Q: A tryptophan in a short helix, just ahead of two aspartates and an arginine, marks this site on a thermonuclease family protein from Sphingomonadaceae.

The target sequence is MSSCHAIDGDTLRCGEERIRLVGIDAPELPGHCRPGRMCAPGDPYAATSGLSDMVRSTMPIQRYGVDKYGRTIAALEGTQGDLSCAQLRDGNAIYKPQWDDRLHVARTCPGAMKV

The starting minibinder, 93 residues long, is GEGEEEEEDEEDEEEEAEALVAKMLKEFSAQEIVEIFQEMIKYAEYFSKEVIKVFLIIVKLIIKHVAKSGDASALKKLKKIKKFLEKQLKKLQ

Modelled complex:
């Protein structure tokens, strides 16, 4: 997967494809967390910057499907290994078991799932 | 994440778990699912209360399906995993 840049802490744009990282939820930018919605805690700018810093020019990808918003649910491997796992370790996201297709995060980095 | 469509369509944890379980049952045998959970629960001390609650939903759905298929060995092991997770949840309450 090439030509990627972080949109926020759990989403990348890679050419024409939007990638939603499997199994995690990152803090949203100001004004994007609607009233009455439970949004991930933390600093959305730190989460986005952290993801951006781990992007490589070419990244191994595993695709799990496409959500109802047209985003590809996937695992990507960046400079610090699996991007979902790295965001959890850095405190930039929380684990969501119901979003963890094939239990990818649970199988890859079970120690990172505390929060 | 950023994504107004995702933020606009808030889904029930149970409905999301049902979709995940359906995919798991297409990809893995009951015994393979047991092996995944057996490895994962070795890290249960790191699980939050919320994570354990969702894993219990997932395991209960898998048990329901496996009970219909008649794999008694996998069913027995899944019930042990459920009991383990229930004990872990009690420790956090």
């Amino acid at each position: 997967m090439s030509s990627c840049h972080a949109i926020d802490g759990d989403t990348l744009r890679c050419g024409e494809e939007r990638i939603r990282l499997v199994g995690i939820d990152a803090p949203e930018l100001p004004g994007h967390c609607r009233p009455g919605r439970m949004c991930a805690p933390g600093d959305p700018y730190a989460a986005t910057s952290g993801l951006s810093d781990m992007v490589r020019s070419t990244m191994p990808i595993q695709r799990y499907g496409v959500d109802k918003y047209g985003r590809t649910i996937a695992a990507l491997e960046g400079t610090q290994g699996d991007l979902s796992c790295a965001q959890l370790r850095d405190g930039n996201a929380i684990y969501k078991p119901q979003w963890d297709d094939r239990l990818h995060v649970a199988r890859t980095c079970p120690g990172a799932m505390k929060v | 994440g950023e994504g107004e469509e995702e933020e606009e369509d808030e889904e029930d944890e149970e409905e999301e778990a049902e979709a995940l379980v359906a995919k798991m049952l297409k990809e893995f045998s009951a015994q393979e699912i047991v092996e995944i959970f057996q490895e994962m629960i070795k890290y249960a001390e790191y699980f939050s209360k919320e994570v354990i609650k969702v894993f219990l939903i997932i395991v209960k759905l898998i048990i329901k399906h496996v009970a219909k298929s008649g794999d008694a060995s996998a069913l027995k092991k899944l019930k042990k995993i459920k009991k383990f997770l229930e004990k872990q949840l009690k420790k956090l309450q």

How do they meet?

A: Structures and outcomes alike are computed rather than measured, each effect resting on a model's score for the predicted interface. Three binder helices cover the target from Y95 to K114, including that tryptophan, W99. An acidic tail at the binder's start reaches toward target arginines and a lysine.

Q: The first round mutates the binder with D9->E, E27->D and V54->D. What happens?

A: Together they are predicted to improve binding, and this design becomes the current lead. Tail residue 9 leaves target K68 and Y69 for R37. In helix 1, D27 keeps the salt bridge to target R102, though it sits near the like-charged D101. In helix 3, D54 still touches target P97 and Q98, adding a salt bridge to K96 and a hydrogen bond to Q98. Those polar links may help, but the pose shifts and no mutation can be credited alone.

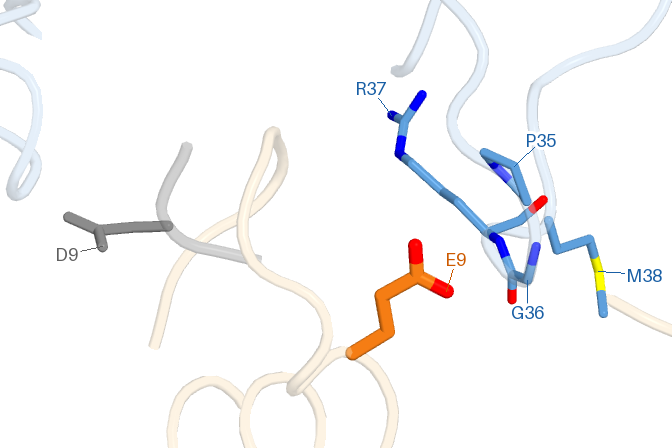
D9->E near target R37 and M38, with the old side chain gray, the new one orange and target residues blue. These views use one predicted model apiece and draw its polar contacts as dashes; only those that persist from model to model count as bonds in the text.

Q: With those three carried forward, what about Y46->L in helix 2?

A: Predicted binding is sharply reduced. The tyrosine lies against target M113 and K114, which leucine only grazes, and the binder shifts. A broad ring probably spans this loop better than a shorter, branched chain.

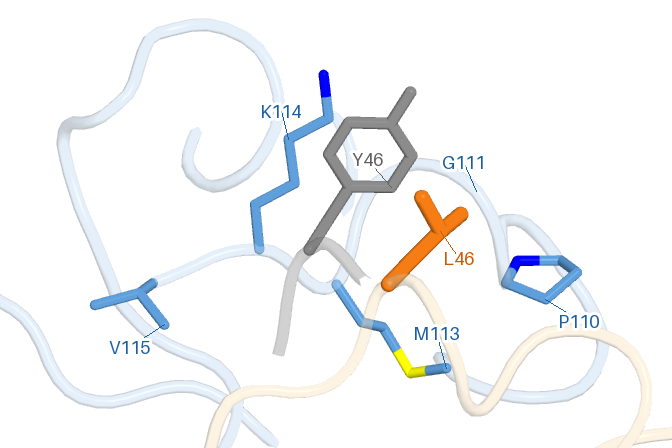
Y46->L beside target G111, M113 and K114.

Q: And F28->K, in the loop after helix 1?

A: The variant is far less likely to bind, by the model. The phenylalanine rests on target R102, L103 and R107, whereas lysine leaves no reliable placement for the binder. Trading a nonpolar ring for a positive charge between two arginines is a plausible cause.

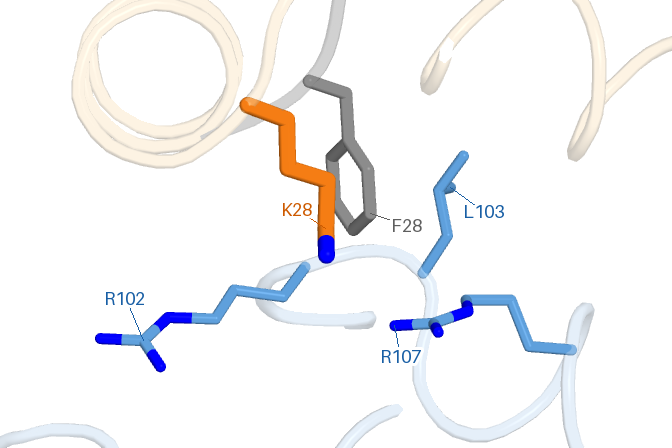
F28->K with target R102, L103 and R107.

Q: How do E5->R, E9->N and F47->W fare?

A: They are inferior by the score. Previously without a steady partner, position 5 now forms salt bridges to target D10 and D25 and touches W99, but also approaches three arginines. N9 gives up target R37, while W47 retains the loop's contact with target M113. The individual effects cannot be separated.

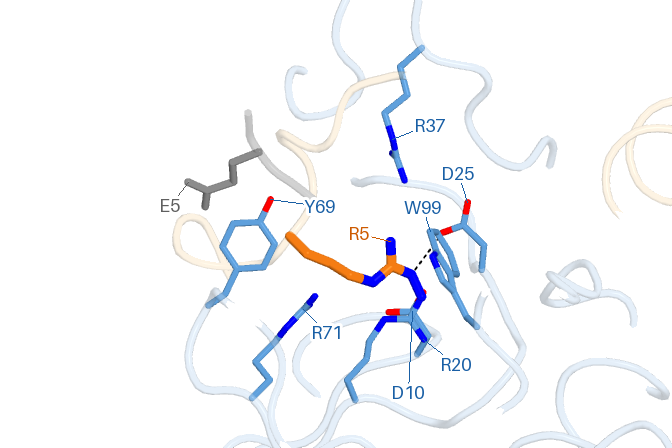
E5->R among target D10, R20, D25, R37, R71 and W99.

Q: What does E2->W do in the tail?

A: Predicted binding is essentially unchanged, so the current lead stays. The pose moves, but neither side chain holds a steady contact with the target.

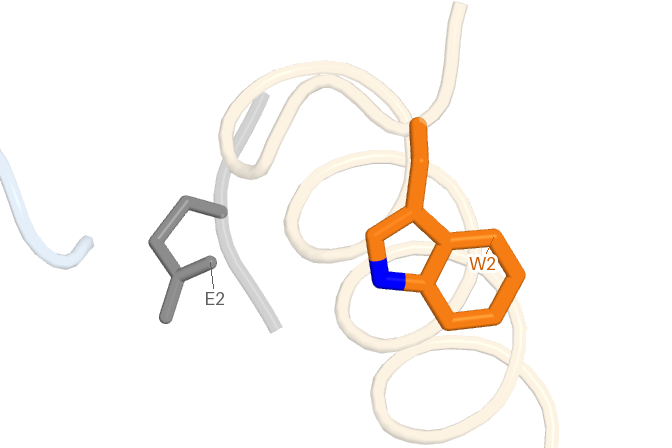
E2->W, with no target residue close enough to draw.

Q: What about F55->M in helix 3?

A: It is predicted to impair binding. Both side chains touch target P97, but aromatic faces stack well on proline, and flexible methionine may be a poorer substitute. Binder Y46 and V51 also lose target M113.

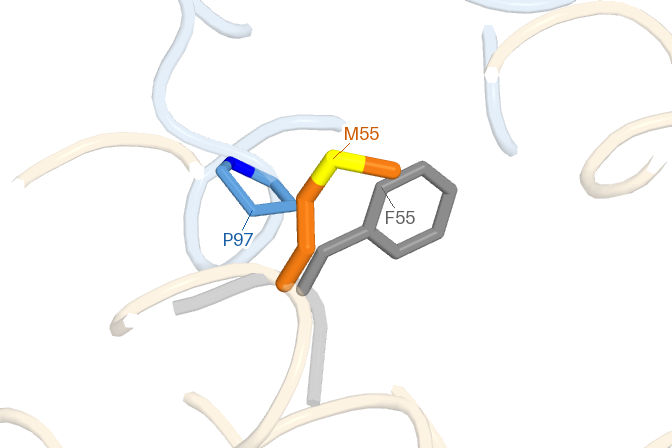
F55->M against target P97.

Q: And A17->V in helix 1?

A: This is far inferior by the score. Valine presses on target Q98, which alanine only brushes, but the binder shifts and its E16 loses both packing and a hydrogen bond with target W99. There seems to be little room for extra bulk.

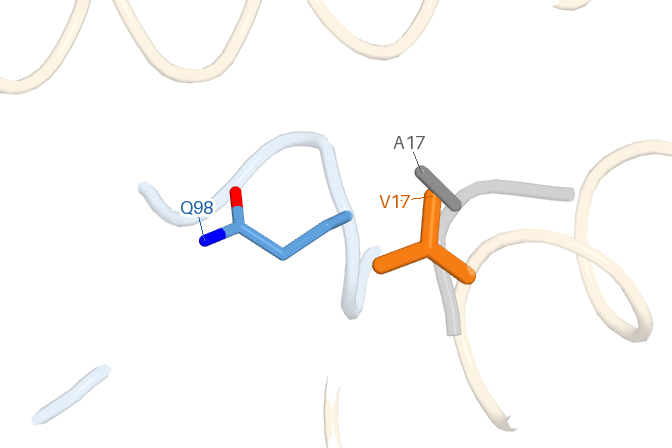
A17->V next to target Q98.

Q: What comes of Y43->R, E50->Y and I58->R?

A: Binding becomes much less likely, by the model, and no trustworthy pose emerges. In the current lead, Y43 of helix 2 covers target P110, G111 and K114. In helix 3, E50 touches target M38, and I58 meets P97 and Q98. Putting charges on two proline-facing positions may be costly, though any of the three mutations could be responsible.

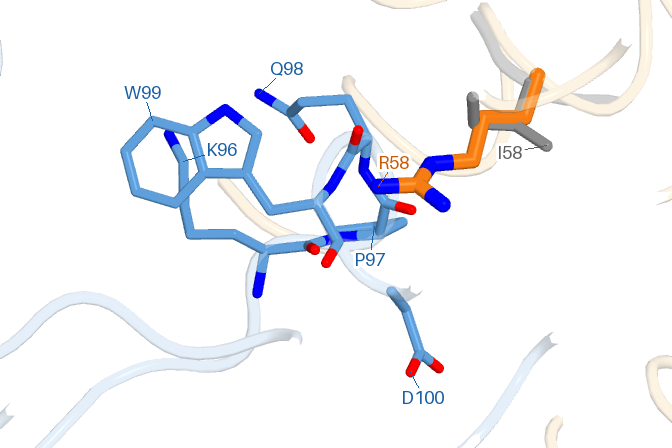
I58->R laid onto the earlier pose, near target K96, P97 and Q98.

Q: How about E4->W, E16->Q and Y46->I?

A: Predicted binding falls steeply. W4 forfeits a salt bridge to target R71. Q16 loses the hydrogen bond to target W99, whose ring NH may prefer a charged acceptor. I46 touches target G111 in place of M113 and K114. Each loss could contribute.

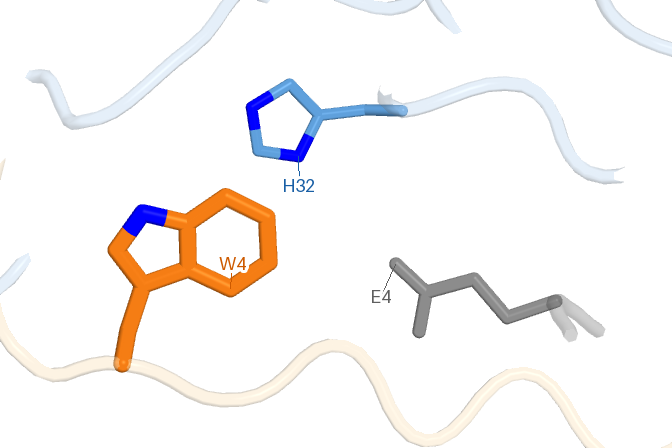
E4->W near target H32.

Q: What does L20->Y do in helix 1?

A: It is predicted to impair binding severely. Leucine fits against target Q98, D100 and D101. Tyrosine adds hydrogen bonds to the target backbone at P97 and D100, but the pose moves, and binder E16, I36 and E39 lose their packing on target W99, A106 and P110, respectively. The new bonds apparently cannot pay for the disturbed fit.

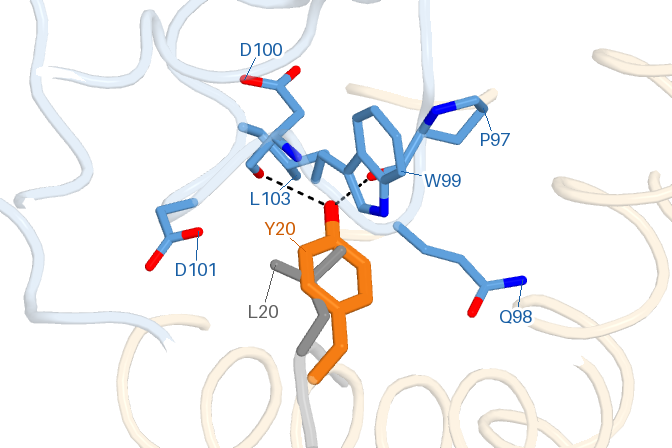
L20->Y beside target P97, Q98, D100 and D101.

Q: And E4->A, E5->K and F47->L?

A: The score rates this set far inferior. The salt bridge from position 4 to target R71 disappears, K5 finds no steady partner, and L47 still touches target M113. The binder also slips from several contacts around target L103, A106 and P110, with no single cause evident.

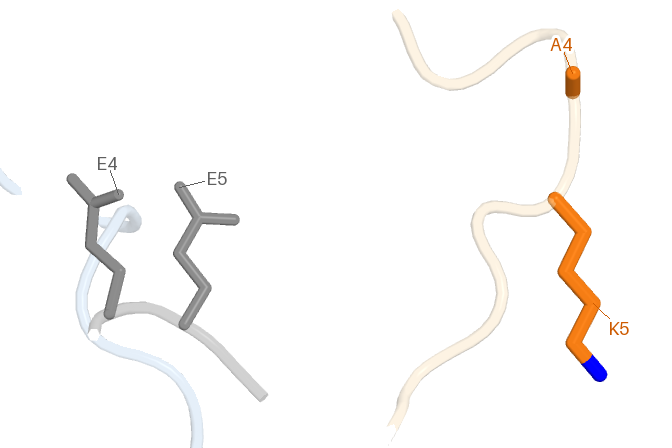
E5->K and E4->A, with no target residue close enough to draw.

Q: What follows from E5->W, E13->Q and A17->H?

A: By the model, the design is much less likely to bind. W5 reaches target H32, but Q13 in helix 1 drops a salt bridge to target K96. H17 leans on target Q98 and the pose shifts, echoing valine there, although crowding is only one possible cause.

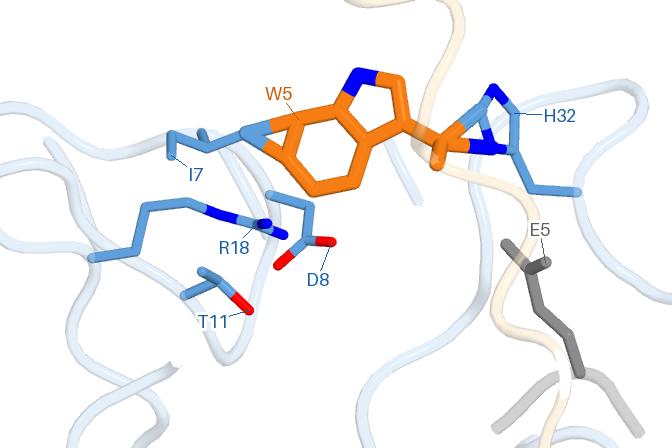
E5->W near target D8, R18 and H32.

Q: What about E5->V, L20->A and M24->L?

A: Predicted binding is greatly reduced. V5 has no steady contact, and L24 in helix 1 keeps target L103 while adding R102. A20 retains only target Q98, losing D100 and D101. Taken with the tyrosine result, this suggests leucine is about the size position 20 needs, though alanine is not tested alone.

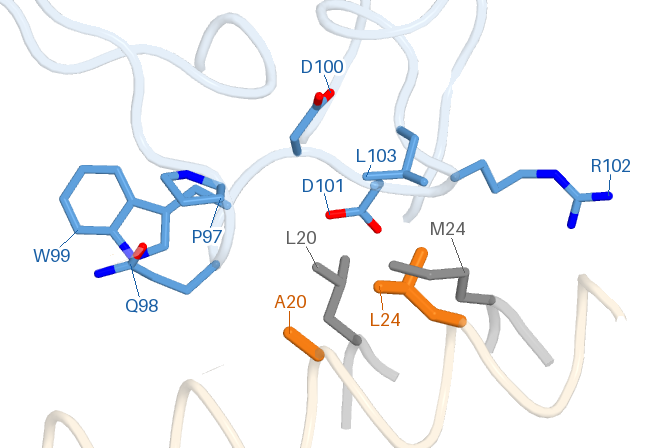
L20->A and M24->L along the target from P97 to L103.

Q: And I58->H?

A: It is far inferior by the score. Isoleucine covers target P97 and Q98, while histidine leaves the binder's position uncertain. Like the arginine variant, this points to a preference for a nonpolar side chain beside the proline.

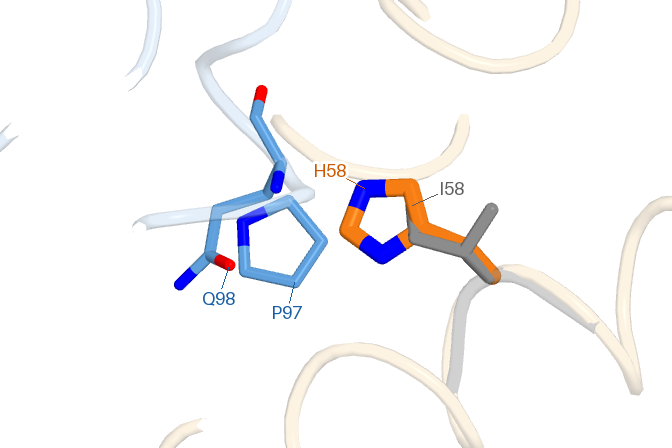
I58->H laid onto the earlier pose, by target P97 and Q98.

Q: How do E5->A, E7->P and Y46->L turn out?

A: They are predicted to impair binding. A5 has no steady partner, P7 trades a salt bridge with target R34 for contact with Y69, and L46 touches target G111 instead of M113 and K114. The drop is smaller than for Y46->L alone, so the tail mutations may partly compensate.

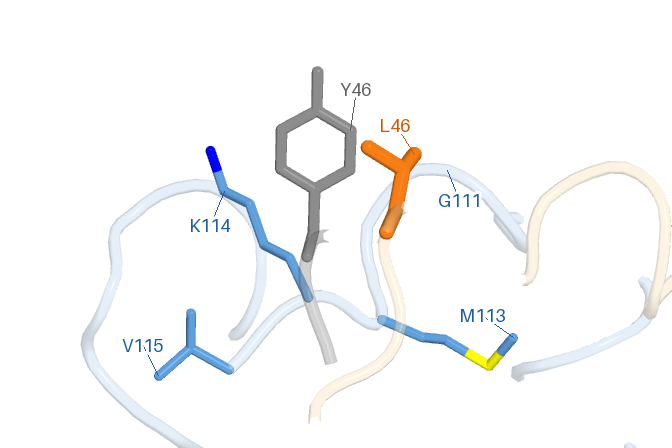
Y46->L near target G111, M113, K114 and V115.

Q: What does M40->I do in helix 2?

A: Predicted binding is improved, and this becomes the current lead. Methionine touches target Y95, A106 and P110, while isoleucine settles on L103 and A106. As the pose adjusts, binder E16 gains target Q98, and binder Y46 gains G111 and a backbone-to-backbone hydrogen bond with K114, although binder F28 and I36 shed some packing. The compact, nonpolar side chain may let the helix seat better.

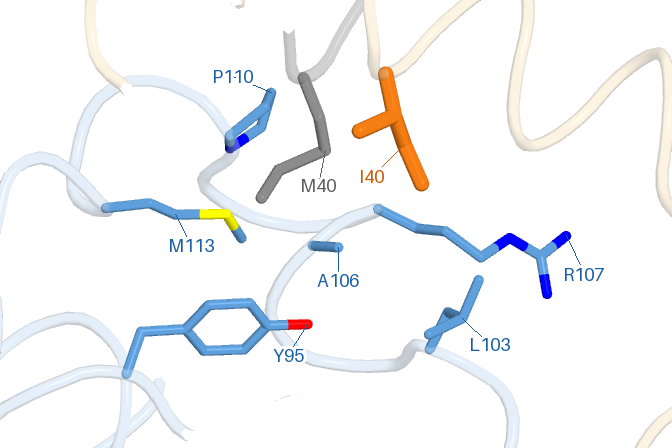
M40->I among target Y95, L103, A106 and P110.

Q: With I40 carried forward, what about E6->T, E45->H and S48->N?

A: The score finds them about equal to the current lead, which stays. Positions 6 and 45 have no steady target contact before or after. In the loop after helix 2, N48 gains a hydrogen bond to the backbone of target V115, with no net benefit.

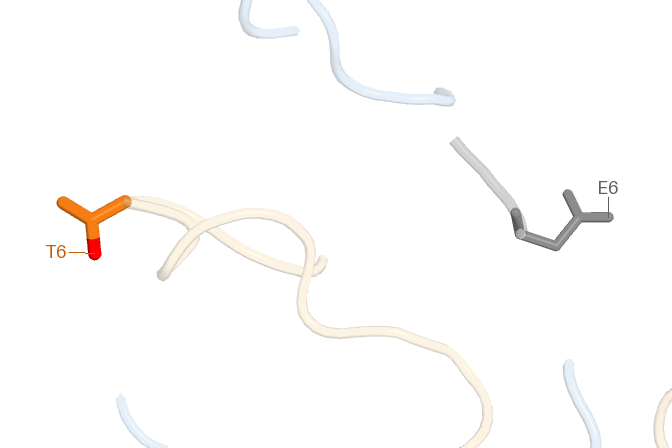
E6->T, with no target residue close enough to draw.

Q: And A22->P in helix 1?

A: Predicted binding holds level, so the mutation is not kept. Neither residue steadily touches the target. Proline usually strains a helix, and the contacts do not explain its tolerance here.

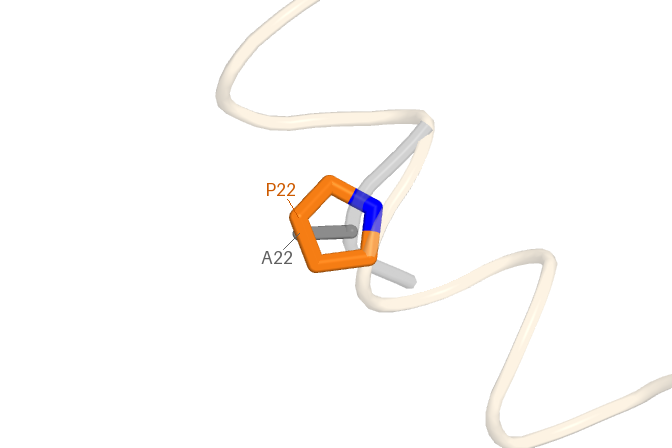
A22->P, with no target residue close enough to draw.

Q: Which design comes out best overall?

A: The one carrying D9->E, E27->D, V54->D and M40->I. It is superior to the start by the score, and its interface is confidently predicted.

Its sequence is GEGEEEEEEEEDEEEEAEALVAKMLKDFSAQEIVEIFQEIIKYAEYFSKEVIKDFLIIVKLIIKHVAKSGDASALKKLKKIKKFLEKQLKKLQ

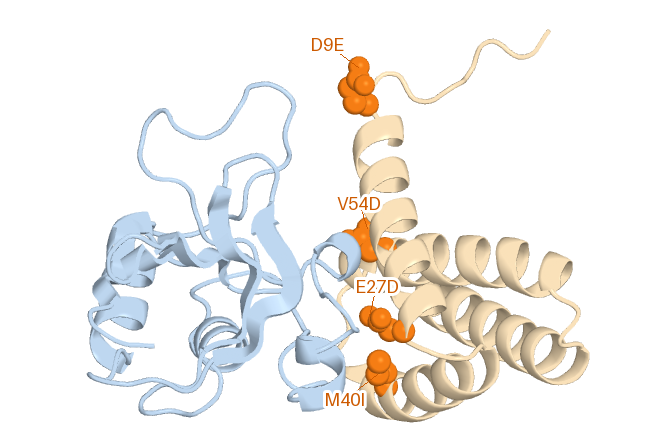
The final complex, with the target pale blue, the binder pale orange and side chains that differ from the start as orange spheres.

Q: What does this target want from a binder?

A: The predictions favor nonpolar cover with polar partners alongside. Binder M24, I36, F37 and I40 gather around target L103, while F55 and I58 cover target P97. Aromatic rings suit binder position 28 against target R102, and positions 43, 46 and 47 along the target's P110 to K114 loop, with single mutations supporting F28 and Y46. On the polar side, binder E16 hydrogen-bonds to target W99, K23 pairs with D101, and D27 pairs with R102.

The predictions also favor a small residue at binder position 17 and leucine at 20. They argue against lysine at 28, polar side chains at 58 and giving up the rings at 46 or 55. An added hydrogen bond or contact is not expected to help if it unseats the surrounding interface.